A binder at this site on a bacterial UspA domain-containing protein has a mixed chemical problem to solve. Helices and an adjoining loop present aromatic and aliphatic side chains next to amides and acids, so covering the oily groups risks burying polar ones without a partner.

Target sequence: MGMVSTEAPMMRRPVSPRPLVVIRFDDPNVEYEQAVYMAVNEALDRYPDAQFELVAVTPTQGNAAKVAIETTRARRNAEKVLRSLTQMGLTSDRIILSSLSNDQIDSNEVHLYIR

Starting design, a nanobody (VHH): EVQLQASGGGLVQAGGSLRLSCAASGRTSSVTEAAWFRQAPGKEREFVTAIVLSIGTASYTDSVKGRFTISRDNAKNTVYLEMNSLKPEDTAVYYCATRTELLGRRNYRPEAFDYWGQGTQVTVSS

Here is the predicted structure of the unmutated complex.
Amino acid sequence: MGMVSTEAPMMRRPVSPRPLVVIRFDDPNVEYEQAVYMAVNEALDRYPDAQFELVAVTPTQGNAAKVAIETTRARRNAEKVLRSLTQMGLTSDRIILSSLSNDQIDSNEVHLYIR
Amino acid sequence: EVQLQASGGGLVQAGGSLRLSCAASGRTSSVTEAAWFRQAPGKEREFVTAIVLSIGTASYTDSVKGRFTISRDNAKNTVYLEMNSLKPEDTAVYYCATRTELLGRRNYRPEAFDYWGQGTQVTVSS
């Protein structure tokens, strides 16, 4: 099952590279919306003008065909999370969508950062 | 541009139940969250419960947890409050309210909501 992991942000400054939420898509039907809602709510409670970054993280283990498939999945998953955030009322001008690759993970992830 | 009509209030004995409705009309596509507030005579309007319309996540003030349930029917642009095990302390005018922006979970103050219904009276007798 794709378990959503929430890590507490640094209390004083948004300079930490640690994400607010890590969503693992080892189950394509992972339920992430409540965890993302709670993390964004708490961030906005402390930092009303906060900006957010969604990072589509592609696993690069395996052959080139697998990596190409995972790259497409990572983008699609991040777009799903983006739509969920905007449907909850976070305006799109507060969200940056980006991507990176990671050779130490075995499934698609989406990471949410406060910026 | 959003009009809200709350209904379903009335007089009920302690331990009884009521179901409130809040129907929305107008530019409802921008609404992201709906809430119920209540105001007893001589008191400030207080938060009771809220629901995020897209995902159905609900929040409740402590005094109503386990007794009240908020729900929504997005096709009808309507939000409901099922109130069970009612107590005299629940006596108040109940207001529904909506907002369009995610503002944080501690921001359930009345000032954070954009549109308000007229209210419906709930009276719980001993």

Residues are numbered sequentially along each chain, without an antibody numbering scheme. All structures here are computer models, and all outcomes are predictions drawn from them, not measurements. Each trial mutates the current lead, initially the starting design.

Problem: In the binder's CDR2, V52 rests on target Y37 and S54 on target Q87. Is V52F+S54H predicted to damage the interface?

Solution: Yes, binding likely suffers, and the lead stays. The variant has no reliable pose. Two added rings may crowd the target, but neither can be blamed individually.

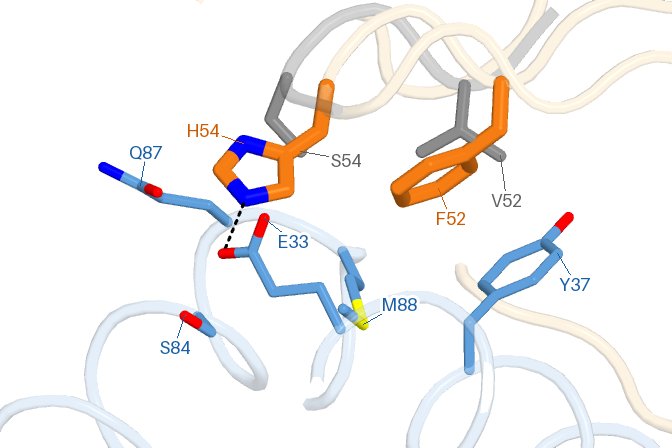
V52F+S54H near target Y37 and Q87, with old side chains gray, new ones orange and target residues blue. Dashes in these pictures mark polar contacts in a single prediction; the discussion ignores those that don't recur across predictions.

Problem: In CDR3, L102 sits against target Y37, V40, L44, M88 and G89, with a backbone hydrogen bond to G89. Binder R106 forms a salt bridge with target D45. Does L102R+R106Y improve predicted binding?

Solution: No, it is expected to make binding worse, and no trustworthy pose emerges. Putting a charge in an oily patch and removing a salt bridge are both plausible costs.

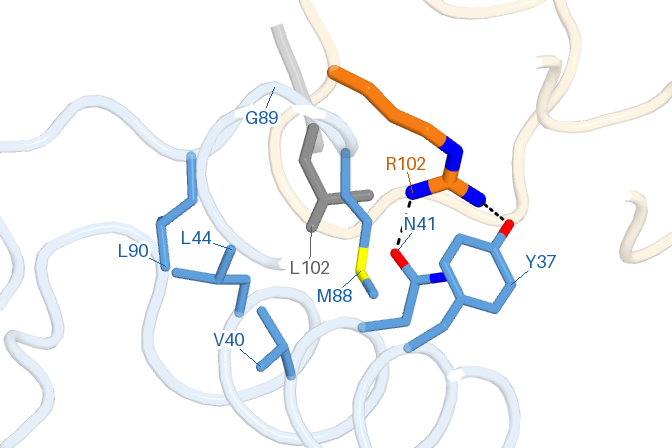
L102R beside target Y37, V40, L44 and M88.

Problem: Next to that oily contact of L102, binder R105 touches target N41, hydrogen-bonds to it through the backbone and pairs with target E42. Does the modelled L102A+R105L variant bind more tightly than the current lead?

Solution: No; predicted binding is weaker, and the pose is uncertain. Alanine may leave the patch underfilled, while leucine cannot pair with an acid.

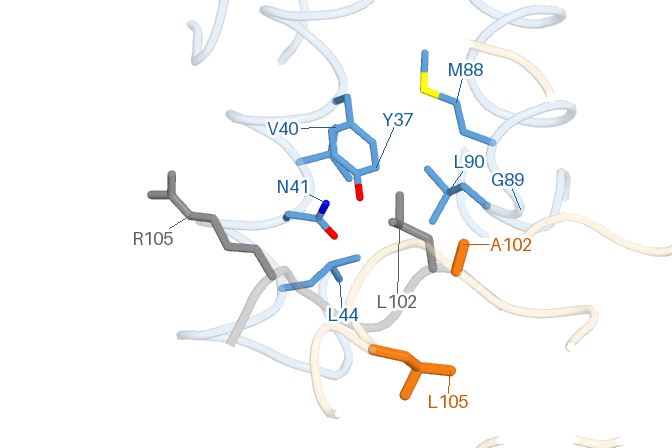
L102A+R105L with target Y37, N41, L44 and M88.

Problem: I55 in CDR2 lies against target E33, Y37 and M88, and the backbone of G104 in CDR3 hydrogen-bonds to target N41. Is computed binding better after I55M+G104K, or not?

Solution: Not better but worse, so the starting design remains. With no dependable pose, the cause is open, though lysine may need room that glycine does not.

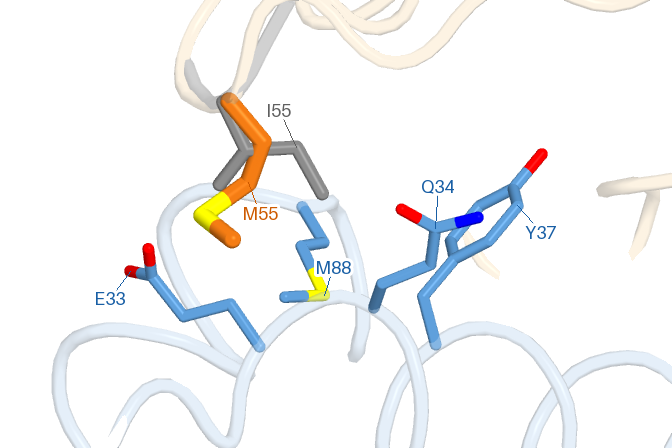
I55M laid onto the earlier design's pose, near target E33, Y37 and M88.

Problem: Binder L102 covers the target patch around Y37, V40, L44 and M88. What is the verdict on L102M?

Solution: Strongly beneficial in the prediction, and it becomes the current lead. Methionine keeps the same partners and the backbone bond to target G89. Binder E101 gains contact with target T91, while binder G104 and R105 lose their hold on target N41. A flexible, unbranched chain may let the loop settle differently, but these contacts do not explain so large a gain.

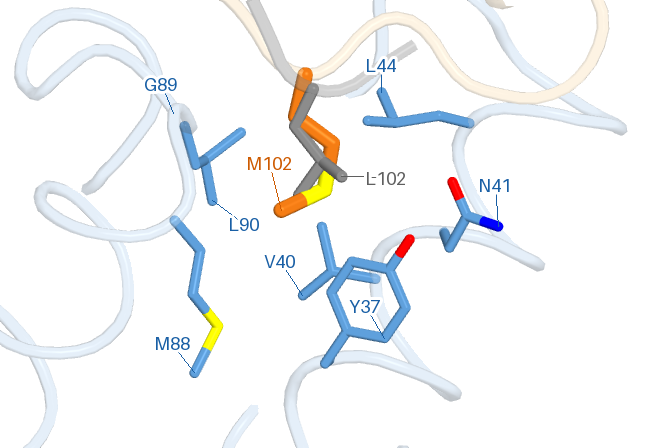
L102M among target Y37, V40, L44, M88 and G89.

Problem: Binder M102 now occupies that patch and bonds to the target G89 backbone. Evaluate the effect of M102I on predicted affinity.

Solution: Predicted affinity drops sharply, and the model finds no convincing pose. Since leucine and methionine both fit, oiliness alone seems insufficient. Isoleucine branches right beside the backbone, which may obstruct the close approach to G89.

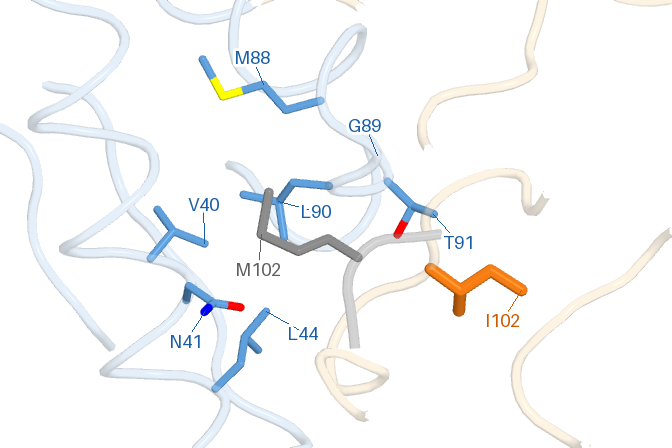
M102I laid onto the earlier design's pose, near target V40, L44, M88 and G89.

Problem: The binder's own E33, in CDR1, has no steady contact with the target. Would E33N be expected to damage the interface?

Solution: No, it likely benefits binding greatly, and it joins L102M in the current lead. N33 hydrogen-bonds to the backbone of target M88. Binder S54 gains contact with target Q87, and the backbones of binder L103 and R105 bond to target N41. A short neutral amide, able to donate a hydrogen bond, probably suits this spot better than an acid.

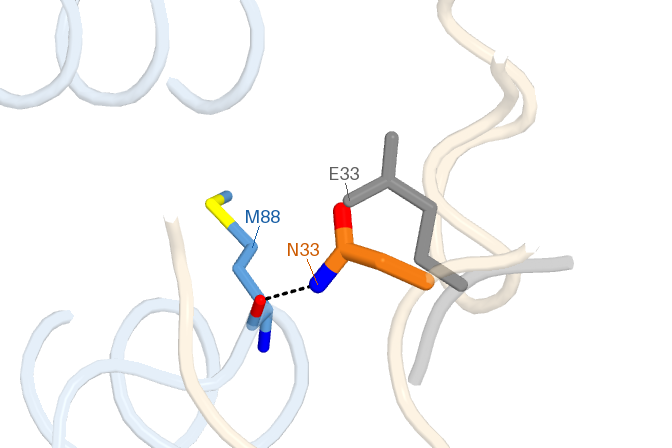
Binder E33N beside target M88.

Problem: In CDR3, E101 leans on target T91, while R105 touches target N41 and makes backbone bonds to N41 and D45. Does E101L+R105L improve modelled binding?

Solution: No, it makes predicted binding much worse. L101 only grazes target G89 and T91, and L105 lies on target M38 and N41, keeping just the D45 bond. Binder G104 gains a bond to N41, but binder N33, V52 and S54 lose contacts with target M88 and Q87. The pair seems to shift the binder at a cost that the new oily contact cannot repay.

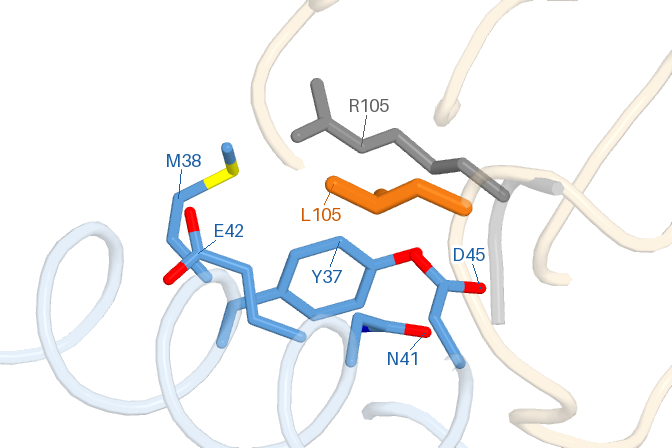
R105L near target M38, N41 and D45.

Problem: T32 in CDR1 rests on target M88 and G89, and binder G104 just brushes target N41, L44 and D45. Is the T32N+G104L variant predicted to bind more tightly than the current lead?

Solution: No; binding is expected to be far weaker, with no reliable pose. Leucine may crowd the helix, or asparagine may fit poorly where threonine sat.

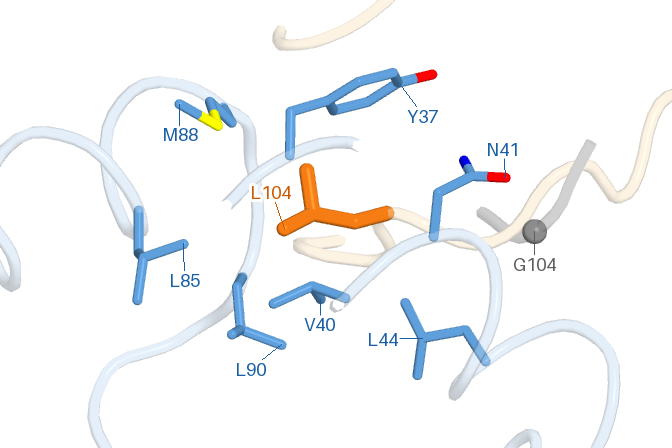
G104L laid onto the earlier design's pose, near target V40, N41 and L44.

Problem: With binder T32 still against target M88 and G89, is predicted binding better after T32S alone, or not?

Solution: It is not. The prediction is worse, and the lead keeps threonine. Serine scarcely reaches either residue, suggesting that the missing methyl group supplies useful contact.

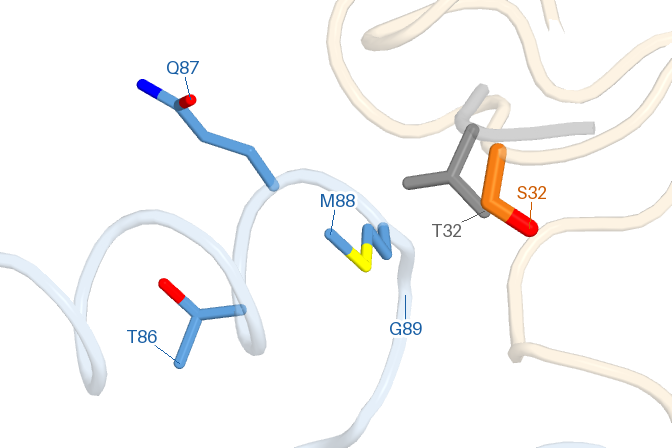
T32S beside target M88 and G89.

Problem: In the current lead, M102 touches target Y37, V40, N41, L44, M88, G89 and L90. What is the verdict on the reversion M102L?

Solution: Neutral in the prediction, so methionine stays. Leucine loses V40, N41 and L90 but keeps the rest, including the G89 backbone bond. Methionine's earlier advantage apparently depends on context, as the binder now also carries N33.

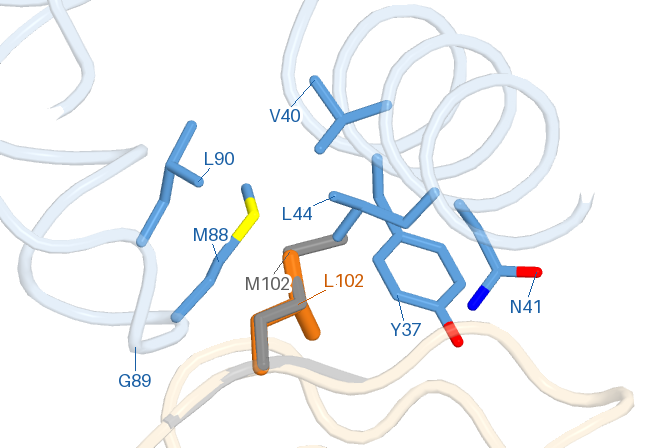
M102L among target Y37, L44, M88 and G89.

Problem: Binder G104 lies at the edge of contact with target N41, L44 and D45. Evaluate the effect of G104D on computed affinity.

Solution: Computed affinity decreases greatly. The new acid sits near target D45, while binder M102 loses target L44 and binder R105 loses its backbone bond to N41. Charge repulsion is a likely contributor. As the lysine and leucine variants also fare badly, albeit with second mutations, any side chain may be awkward here.

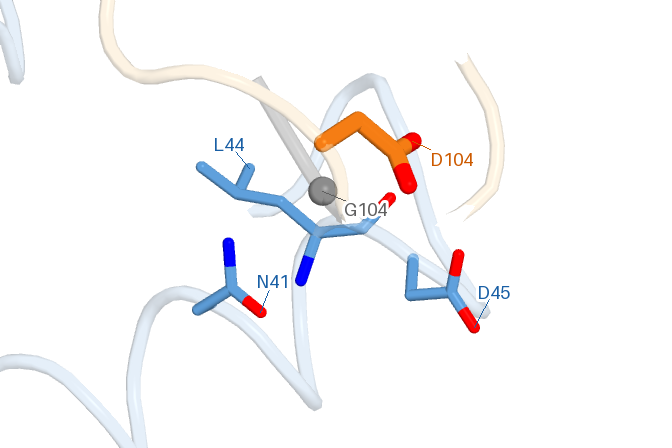
G104D near target N41, L44 and D45.

Problem: Binder T32 contacts target M88 and G89, and binder R105 lies on target N41 with backbone bonds to N41 and D45. Is T32S+R105S predicted to harm the interface?

Solution: No, it likely benefits binding, and both mutations enter the current lead. S105 keeps both backbone bonds and adds a side-chain hydrogen bond to N41. S32 touches the target only lightly, and the bonds from binder N33 to target M88 and binder L103 to target N41 disappear. Because T32S alone is unfavorable, the gain probably comes from R105S, whose small hydroxyl can pair with the amide.

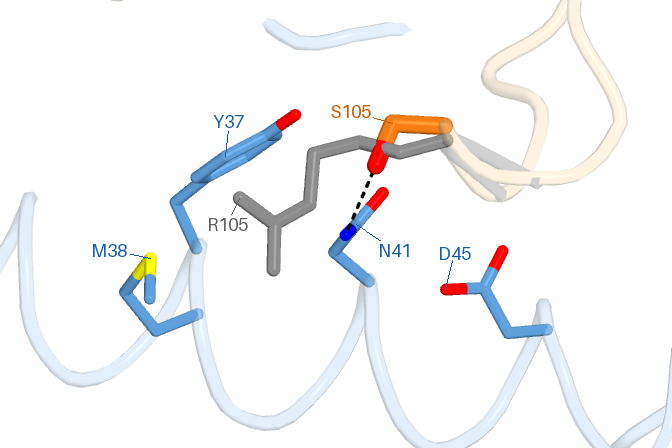
R105S beside target N41 and D45.

Problem: N107 in CDR3 makes glancing contact with target L44 and D45. Does N107S improve predicted binding?

Solution: No, it is roughly neutral in the model, and asparagine stays. Serine only skims D45, so this peripheral position seems to accept either small, uncharged polar residue.

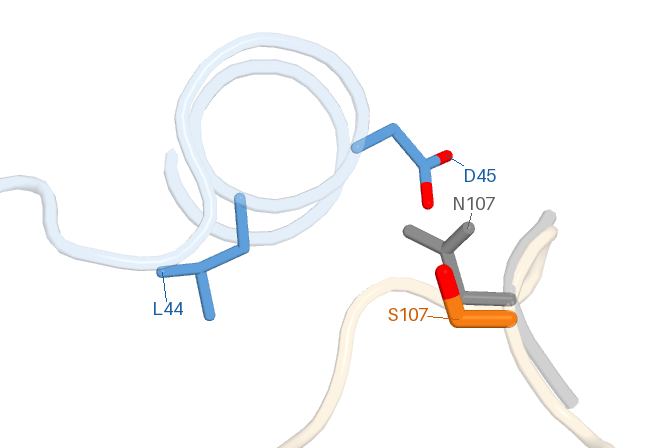
N107S near target L44 and D45.

Problem: T57 in CDR2 hydrogen-bonds to target Q34 and rests on target Y37, while binder N107 brushes target L44 and D45. Does the modelled T57L+N107D variant bind more tightly than the current lead?

Solution: No; predicted binding is much weaker. L57 keeps Y37 but cannot bond to Q34, and D107 has no lasting target contact. Binder V52 and I55 lose target M88. The side-chain bond of binder S105 moves from target N41 to D45, and binder L103 regains N41. The lost Q34 bond and an extra acid near D45 could each contribute.

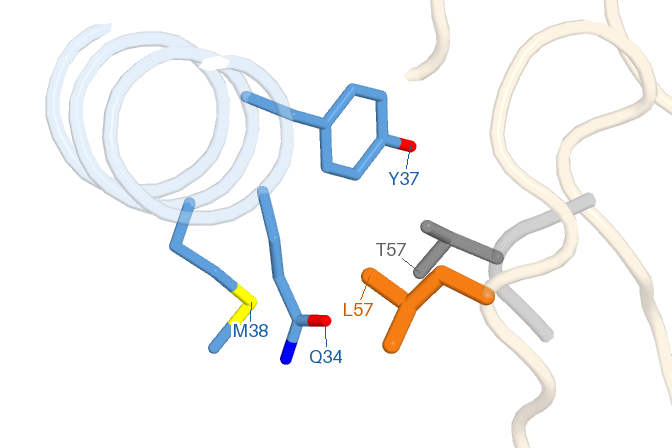
T57L beside target Q34 and Y37.

Problem: Binder E101 rests against T91 in the target's loop. Is computed binding better after E101Y, or not?

Solution: Not better; it is predicted to be far worse, and no credible pose remains. The leucine-containing variant also does poorly, so this position may prefer glutamate to a hydrophobic group, although the T91 contact alone does not explain why.

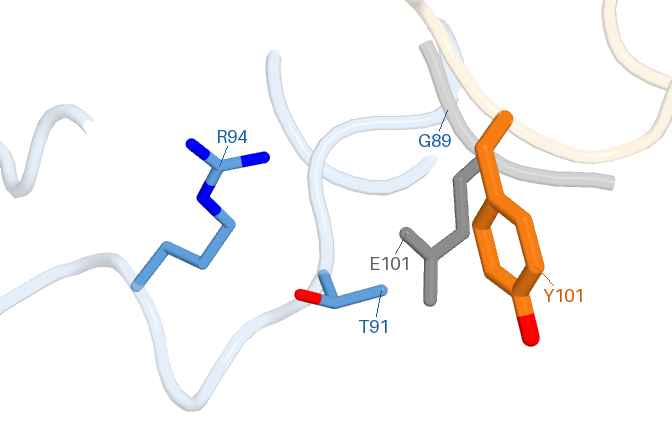
E101Y near target G89, T91 and R94.

The best design overall carries T32S+E33N+L102M+R105S. Its modelled interface is confident, and it is predicted to bind far better than the starting design.

Final sequence: EVQLQASGGGLVQAGGSLRLSCAASGRTSSVSNAAWFRQAPGKEREFVTAIVLSIGTASYTDSVKGRFTISRDNAKNTVYLEMNSLKPEDTAVYYCATRTEMLGSRNYRPEAFDYWGQGTQVTVSS

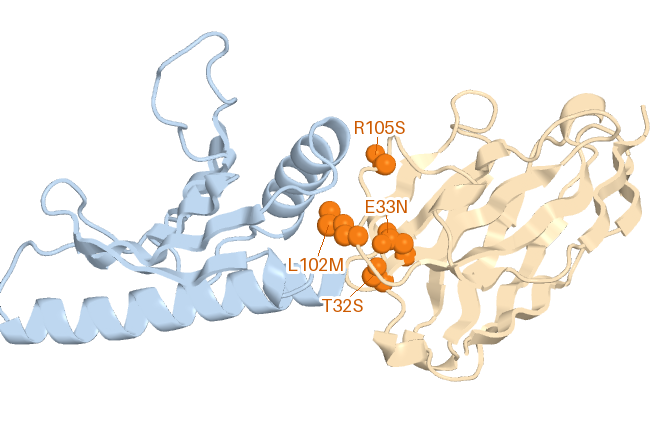
The final complex, with the target pale blue, the binder pale orange and side chains that differ from the start as orange spheres.

The predictions favor a binder that covers target Y37, V40, L44 and M88 with methionine or leucine at position 102, its backbone bonded to target G89. In CDR2, binder V52, I55 and T57 extend the cover over Y37, with T57 bonding to target Q34 and S54 touching target Q87. Target N41 and D45 are best met by a small hydroxyl and backbone bonds at binder position 105, together with the R106 salt bridge. The models also prefer asparagine to glutamate at binder position 33, and support keeping E101 and G104. Serine at 32 is carried along without evidence that it helps.

The clearest things to avoid are isoleucine at binder position 102, an acid at 104 beside target D45, and tyrosine at 101. Paired mutations also caution, less firmly, against larger side chains in CDR2 and against a charged or very small one at 102.